Client: What chemical problem does this site on a putative transcriptional regulator from Enterobacteriaceae pose?

Consultant: It is a mostly helical surface where leucines, an isoleucine and a tryptophan lie among charged and polar groups. A binder has to cover the greasy parts without depriving the polar ones of partners.

Client: Here is the target: MQREDVLGEALKLLELQGIANTTLEMVAERVDYPLDELRRFWPDKEAILYDALRYLSQQIDVWRRQLMLDETQTAEQKVAGTLSGVIGVR

And the starting nanobody: QVQLQESGGGLVQAGGSLRLSCAASGNTDSIIGAGWYRQAPGKERELVAGIVSLAGTGYADSVKGRFTISRDNAKNTVYLQMNSLKPEDTAVYYCAVTALPTRGRGSAEQYWGQGTQVTVSS

Here is the predicted structure of the unmutated complex.
Amino acid sequence: MQREDVLGEALKLLELQGIANTTLEMVAERVDYPLDELRRFWPDKEAILYDALRYLSQQIDVWRRQLMLDETQTAEQKVAGTLSGVIGVR
Amino acid sequence: QVQLQESGGGLVQAGGSLRLSCAASGNTDSIIGAGWYRQAPGKERELVAGIVSLAGTGYADSVKGRFTISRDNAKNTVYLQMNSLKPEDTAVYYCAVTALPTRGRGSAEQYWGQGTQVTVSS
């Protein structure tokens, strides 16, 4: 099971039903992988969602660079700000 | 492994409106972002609007307030509503999407439509 495949499925769940309705168990079911094994890499929901959002940020780089040329704030900075709010930091 | 089909271009008078459509088929659940680019004669292709999973929408300054990007997930279609069109908006408009790789296949890939001409007359 590729790390990126798991993160991709987590992103699909986030988009479909949001953070509150997404669980690590749901991700394990989508990738057909034992939950206990998944928890070795991501102990809880917050861990996998942090990595999933970071993965997303890396994949949208083409839009980030082009929007950067026309805006005052990077797409990466906007995504990072969203992640801080999502994780409940402060 | 994503195919894009564009429609809705044409000739319109300044001040008018057009709605571009981009229908996606294939591995559409892997799409994490979609956008509209345009290229006028003698100019570089530019991103004018984008819609990104979990991050929302973005617009070039030259089209803010006039253009609206949206999507209909049930139809796997992305739209660009273009209002208050100006002669400067004359260009070939391209739909593009970014899709996460198929399992074990590397980096995200970008797919492009064939382009549709938009011509805005005075």

Where do they meet?

Consultant: All structures and binding effects here come from computation, not measurement. Numbering runs sequentially along each chain, without an antibody scheme. Binder Ile32, Leu47, Val52, Leu54 and Thr98 cover a patch including target Leu56, Ile60 and Trp63. Binder Asp29 and Arg71 form salt bridges with target Lys12 and Glu15, respectively. Each design is compared with its parent, the best so far.

Client: How would you describe the impact of D29T, A34D, A55V and G104E on binding?

Consultant: Negative, the prediction says, so the start remains the parent. D29T removes the CDR1 charge that pairs with target Lys12, while A34D and G104E put acids near target Trp63 and Asp5, respectively. Any of these could hurt, but no reliable pose emerges to explain the result.

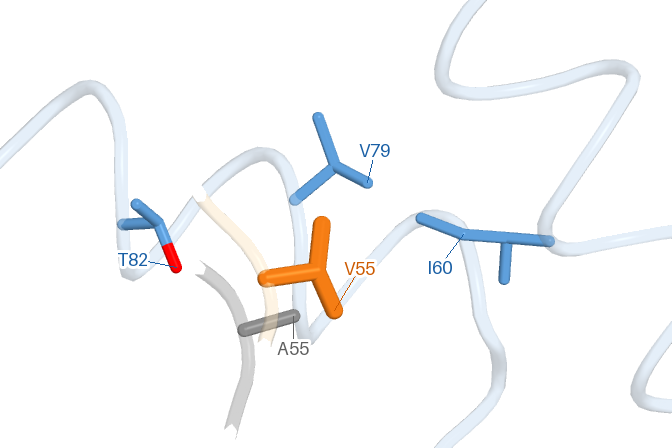
A55V near target Ile60, Val79 and Thr82, with the old side chain gray, the new one orange and target residues blue. These views use one predicted model apiece and draw its polar contacts as dashes; the text follows the consensus of the predictions, so the two can differ.

Client: Rate V52I with Y59W as a modification to binding.

Consultant: Beneficial, as modelled, and both CDR2 substitutions carry forward. Binder Ile52 covers target Ile60 and Trp63, as valine does. Where binder Tyr59 only grazes target Leu67, Trp59 lies against target Asp70 and forms a backbone hydrogen bond with Met68. Binder Thr98 also gains a hydrogen bond to target Trp63. Engaging the target's loop may help, though neither substitution is isolated.

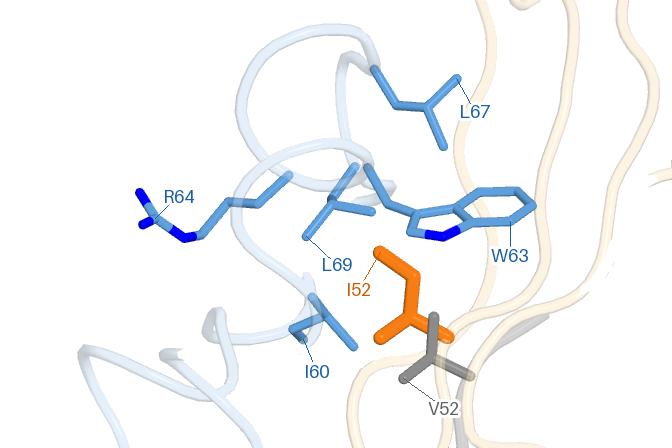
V52I beside target Ile60, Trp63 and Arg64.

Client: How would you characterise the impact of I52A, A55G, G104R and A108N on the bound state?

Consultant: It is predicted to be destabilised, so the parent stays. The nanobody adopts another pose, and its Ala52 loses isoleucine's packing against target Ile60 and Trp63, although its Gly55 backbone bonds to Trp63. Binder Arg104 trades target Asp5 for a salt bridge with Asp51 but approaches the like-charged Arg3. Binder Asn108 leaves target Gln59 for Gln58 and Asp61. These polar contacts apparently cannot replace the original fit.

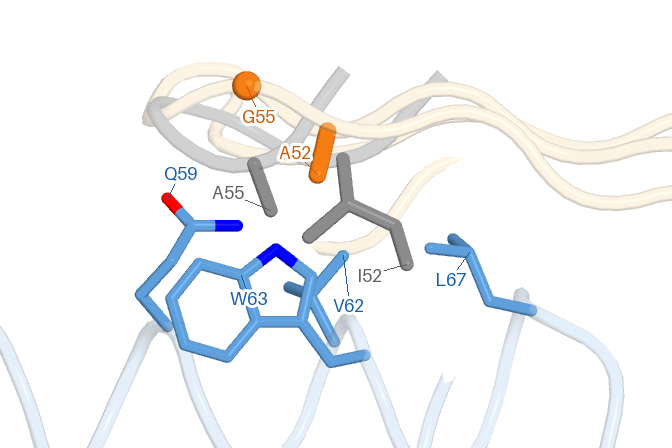
I52A and A55G near target Gln59, Val62, Trp63 and Leu67, with the old binder laid onto the new pose.

Client: What is the impact of T57A?

Consultant: Positive, by prediction, giving a new parent. This CDR2 position bonds to target Asp70 backbone to backbone, which needs no threonine side chain. Binder Tyr37 now rests against target Trp63, while binder Thr98 moves its packing from Trp63 to Ile60. The unchanged local bond doesn't explain the gain; a subtle resettling might.

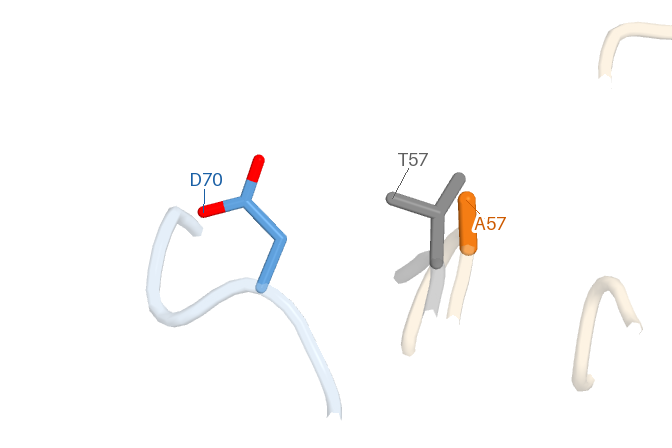
T57A beside target Asp70.

Client: How do you rate T98I?

Consultant: Beneficial in the model, and it is kept. In CDR3, threonine packs against target Ile60, whereas isoleucine spans Ile60 and Trp63. Replacing a hydroxyl with hydrocarbon probably suits this greasy patch. Binder Trp59 also picks up target Leu69.

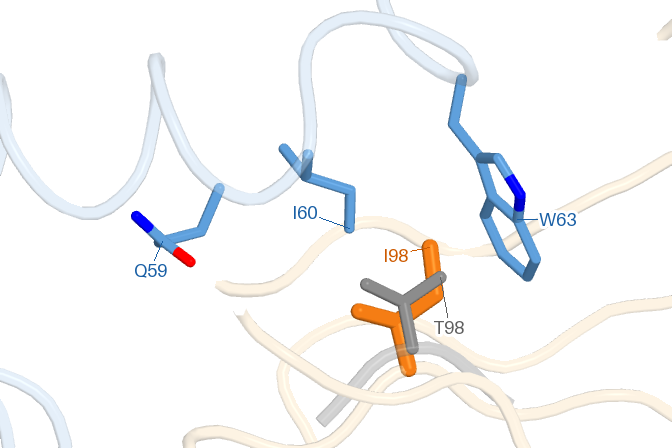
T98I beside target Gln59, Ile60 and Trp63.

Client: What does A55M do to the bound state?

Consultant: Its computed stability is about unaltered, so the parent stands. Alanine at this CDR2 position hardly reaches the target, while methionine meets target Leu56 and Arg64. However, binder Ser53 loses its hydrogen bond to target Glu15, and binder Trp59 loses target Leu69, possibly cancelling the benefit.

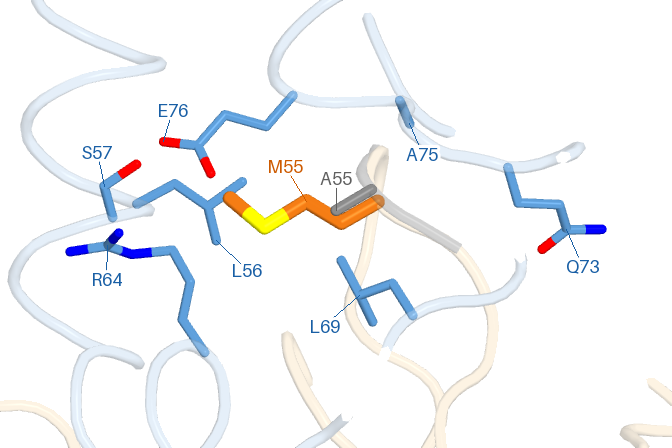
A55M among target Leu56, Ser57, Arg64 and Leu69.

Client: How would you describe the impact of G104S?

Consultant: Negligible, as predicted, and glycine stays. The CDR3 glycine's backbone hydrogen-bonds to target Asp5, which serine merely brushes. Other contacts lapse too, including binder Ser53's bond to target Glu15, so the contacts don't explain the even result.

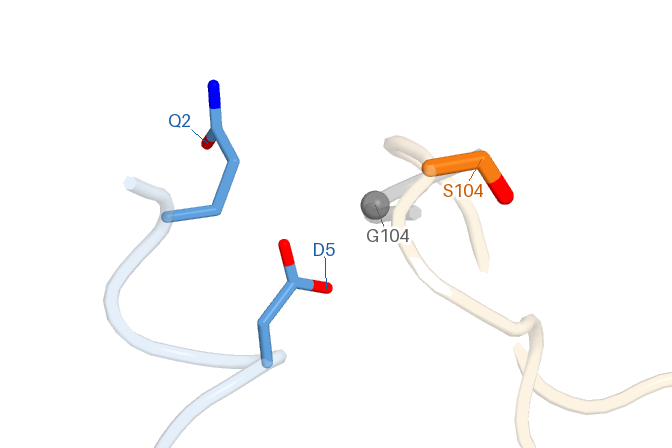
G104S near target Gln2 and Asp5.

Client: Rate I52L as a modification.

Consultant: Harmful to predicted binding, so isoleucine remains. Both isomers contact target Ile60, Trp63 and Arg64. Binder Leu47 and Ala96 gain packing, but binder Asp29, Leu54 and Trp59 lose contacts with target Lys12, Glu15 and Leu69, respectively. Moving the side chain's branch point may disturb how the neighbouring loops sit.

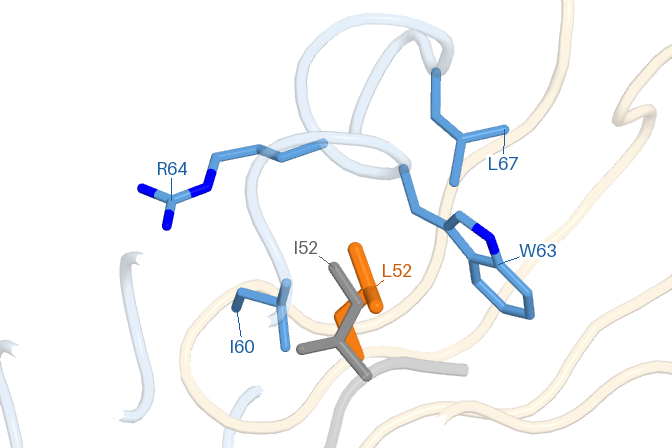
I52L beside target Ile60, Trp63, Arg64 and Leu67.

Client: How does R103H affect the bound state?

Consultant: It is essentially unaltered in the model, and the parent is retained. Arginine and histidine both just skim target Asp5, suggesting that this CDR3 charge contributes little.

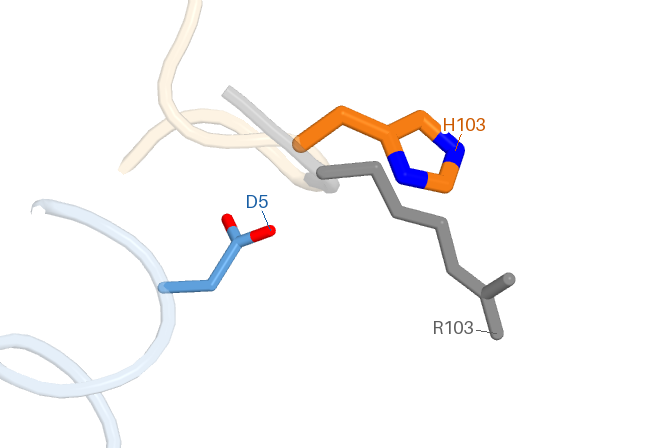
R103H near target Asp5.

Client: And the impact of R103F?

Consultant: Expected to be negligible, so arginine stays. Phenylalanine also makes only glancing contact with target Asp5, and binder Ile52 loses target Arg64. This polar edge seems to offer a hydrophobic ring little.

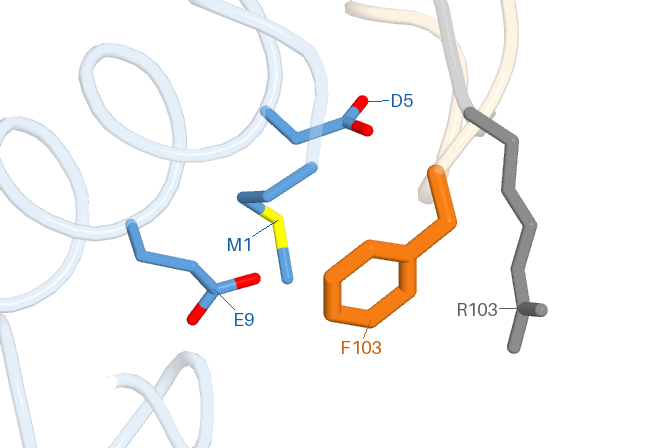
R103F near target Met1, Asp5 and Glu9.

Client: How do you rate G33Y, W59F, A96F and L100Y together?

Consultant: Very harmful, by prediction, and none is kept. Binder Gly33 and Ala96 lie at the fringe of target Trp63 in the parent. With these substitutions the pose changes: binder Tyr33 meets target Leu56, Ile60 and Leu83, while binder Phe96 grazes Ile60. Binder Phe59 exchanges the bond with target Met68 for one with Ser84, and binder Tyr100 leaves target Gln59, reaching Gly8 and Lys12. Added bulk may prevent the original seating, but the blame cannot be divided.

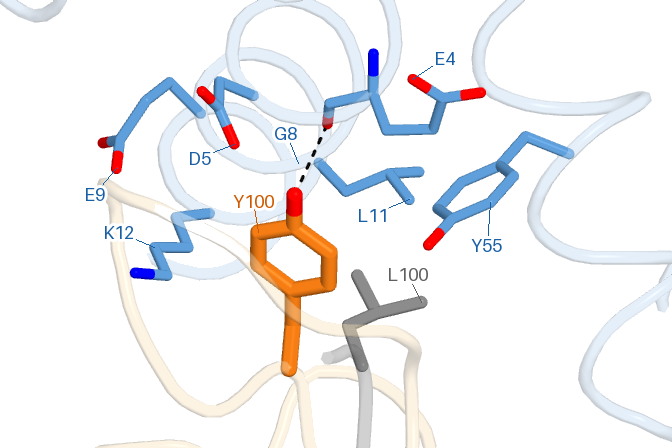
L100Y among target Glu4, Gly8, Lys12 and Tyr55.

Client: How would you characterise the bound state with G33S and A96Y?

Consultant: Strongly destabilised, as computed, so the parent holds. CDR1 Ser33 scarcely contacts target Trp63, while CDR3 Tyr96 now presses against it. The pose shifts, binder Ala57 loses its backbone bond to target Asp70, and packing against target Arg64 and Leu69 disappears. The larger residues may act as a wedge.

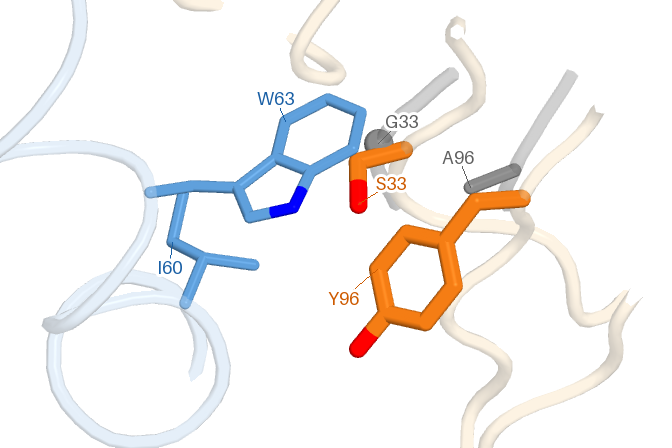
G33S and A96Y beside target Ile60 and Trp63.

Client: What impact does P101R have?

Consultant: A negligible one on modelled binding, and it is not adopted. The CDR3 proline lightly touches target Tyr55, and arginine finds no lasting partner, so little seems to be at stake.

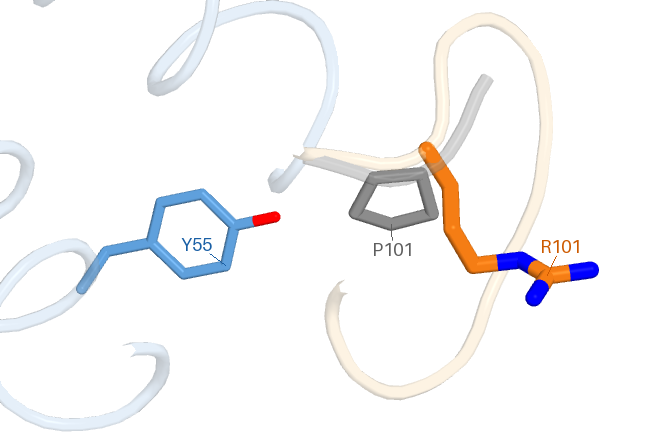
P101R near target Tyr55.

Client: Rate the combination of A34W, A55M, I98V and S107N.

Consultant: Beneficial, the prediction says, and it becomes the parent. Binder Met55 reaches target Leu56, Ser57 and Arg64, and binder Val98 preserves the packing against Ile60 and Trp63. Binder Trp34 and Asn107, like their predecessors, only graze target Trp63 and Gln59, respectively. Binder Gln110 gains a hydrogen bond to Trp63, while binder Leu54 and Trp59 lose contacts with target Glu15 and Leu69. Since A55M alone is neutral, the gain appears to need something from the other substitutions.

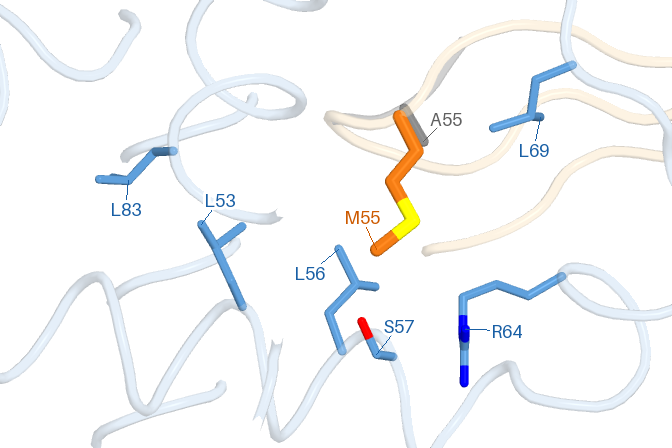
A55M among target Leu53, Leu56, Ser57 and Arg64.

Client: What does L100F do to the bound state?

Consultant: It is predicted to be destabilised, so leucine stays in CDR3. Phenylalanine keeps target Tyr55 and Gln59 and adds Leu11, and binder Asn107 bonds to Gln59. Yet binder Ile32 loses target Gln59, and binder Gly104 loses its bond to target Asp5. The ring may gain its contact by displacing its neighbours.

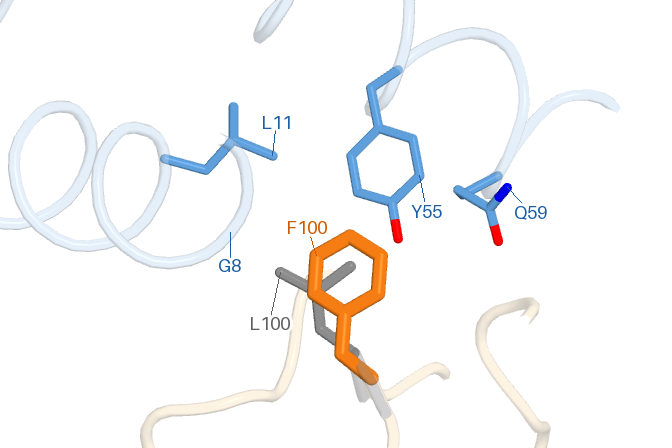
L100F among target Gly8, Leu11, Tyr55 and Gln59.

Client: How would you describe the impact of L54F?

Consultant: Negative in the model, and it is dropped. The CDR2 leucine sits against target Leu14 and Leu56. Phenylalanine additionally reaches target Leu11, Glu15 and Leu53, but binder Ile32 loses target Gln59. Perhaps the ring crowds this spot; touching more residues need not mean fitting better.

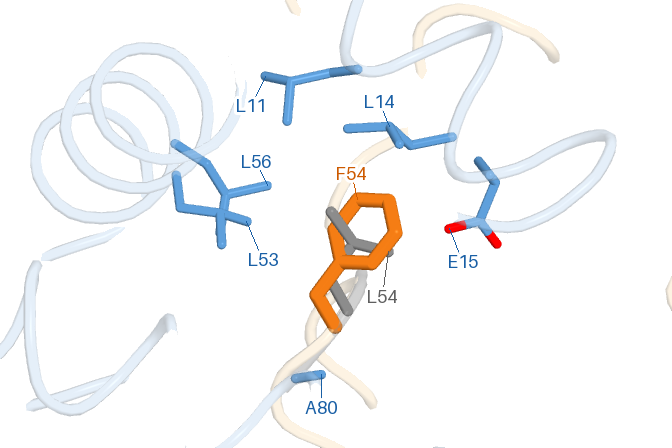
L54F among target Leu11, Leu14, Glu15, Leu53 and Leu56.

Client: How do you rate N107A?

Consultant: Neutral for computed binding, so asparagine remains. Either CDR3 residue makes only slight contact with target Gln59, suggesting that the amide is dispensable. Binder Leu54 gains target Leu53 without evident benefit.

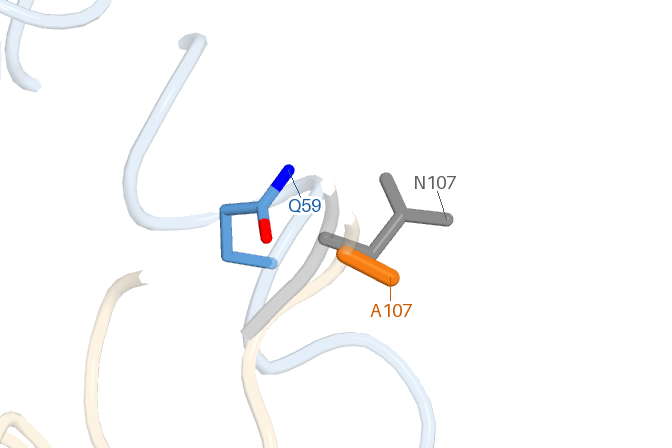
N107A near target Gln59.

Client: How do D29G, I52V, W59Y and A108N affect the bound state?

Consultant: It is strongly destabilised, by prediction, and the parent stands. Binder Gly29 gives up packing against target Lys12, and binder Val52 keeps target Ile60 but loses Trp63 and Arg64. Binder Tyr59 loses the backbone bond to target Met68 and the packing against Asp70. Binder Asn108 adds hydrogen bonds to target Gln59, while binder Ser53 and Gln110 lose theirs. Undoing the earlier CDR2 pair plausibly contributes, though no substitution is isolated.

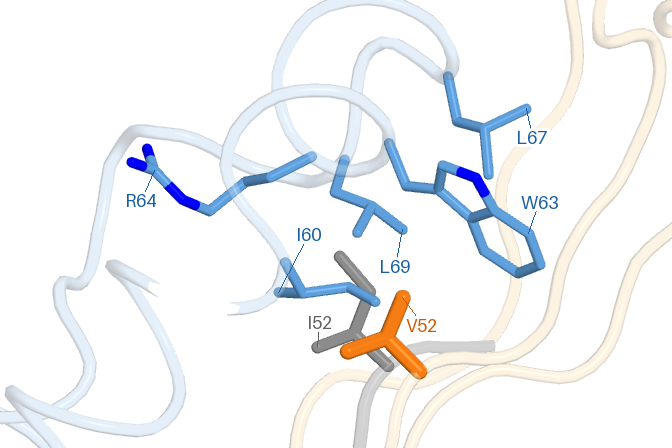
I52V beside target Ile60, Trp63 and Arg64.

Client: Which design is best overall?

Consultant: The one carrying A34W, V52I, A55M, T57A, Y59W, T98V and S107N, which is predicted to bind far better than the start, with a confidently modelled interface: QVQLQESGGGLVQAGGSLRLSCAASGNTDSIIGWGWYRQAPGKERELVAGIISLMGAGWADSVKGRFTISRDNAKNTVYLQMNSLKPEDTAVYYCAVVALPTRGRGNAEQYWGQGTQVTVSS

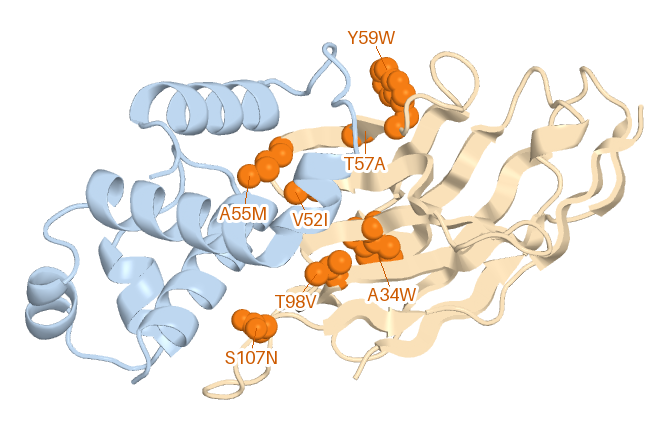
The final complex, with the target pale blue, the binder pale orange and side chains that differ from the start as orange spheres.

Client: What does this target want from a binder?

Consultant: The predictions favor hydrophobic, beta-branched side chains over target Ile60 and Trp63: isoleucine at binder position 52, and isoleucine or valine at 98. Binder Ile32, Tyr37 and Leu47 complete that cover, with Met55 alongside in the best combination. Leucine is preferred to phenylalanine at binder positions 54 and 100.

Around this core, the favored design holds target Asp70 and Met68 through the backbones of binder Ala57 and Trp59, and target Gln59 through that of binder Ala108. Target Glu15 receives a hydroxyl from binder Ser53 and a positive charge from binder Arg71. Binder positions 101, 103 and 107 appear tolerant.

The predictions argue against shrinking binder positions 52 and 59 or enlarging 33 and 96, though that evidence comes from combined substitutions. They also disfavor added bulk that gains a local contact while disturbing the surrounding fit.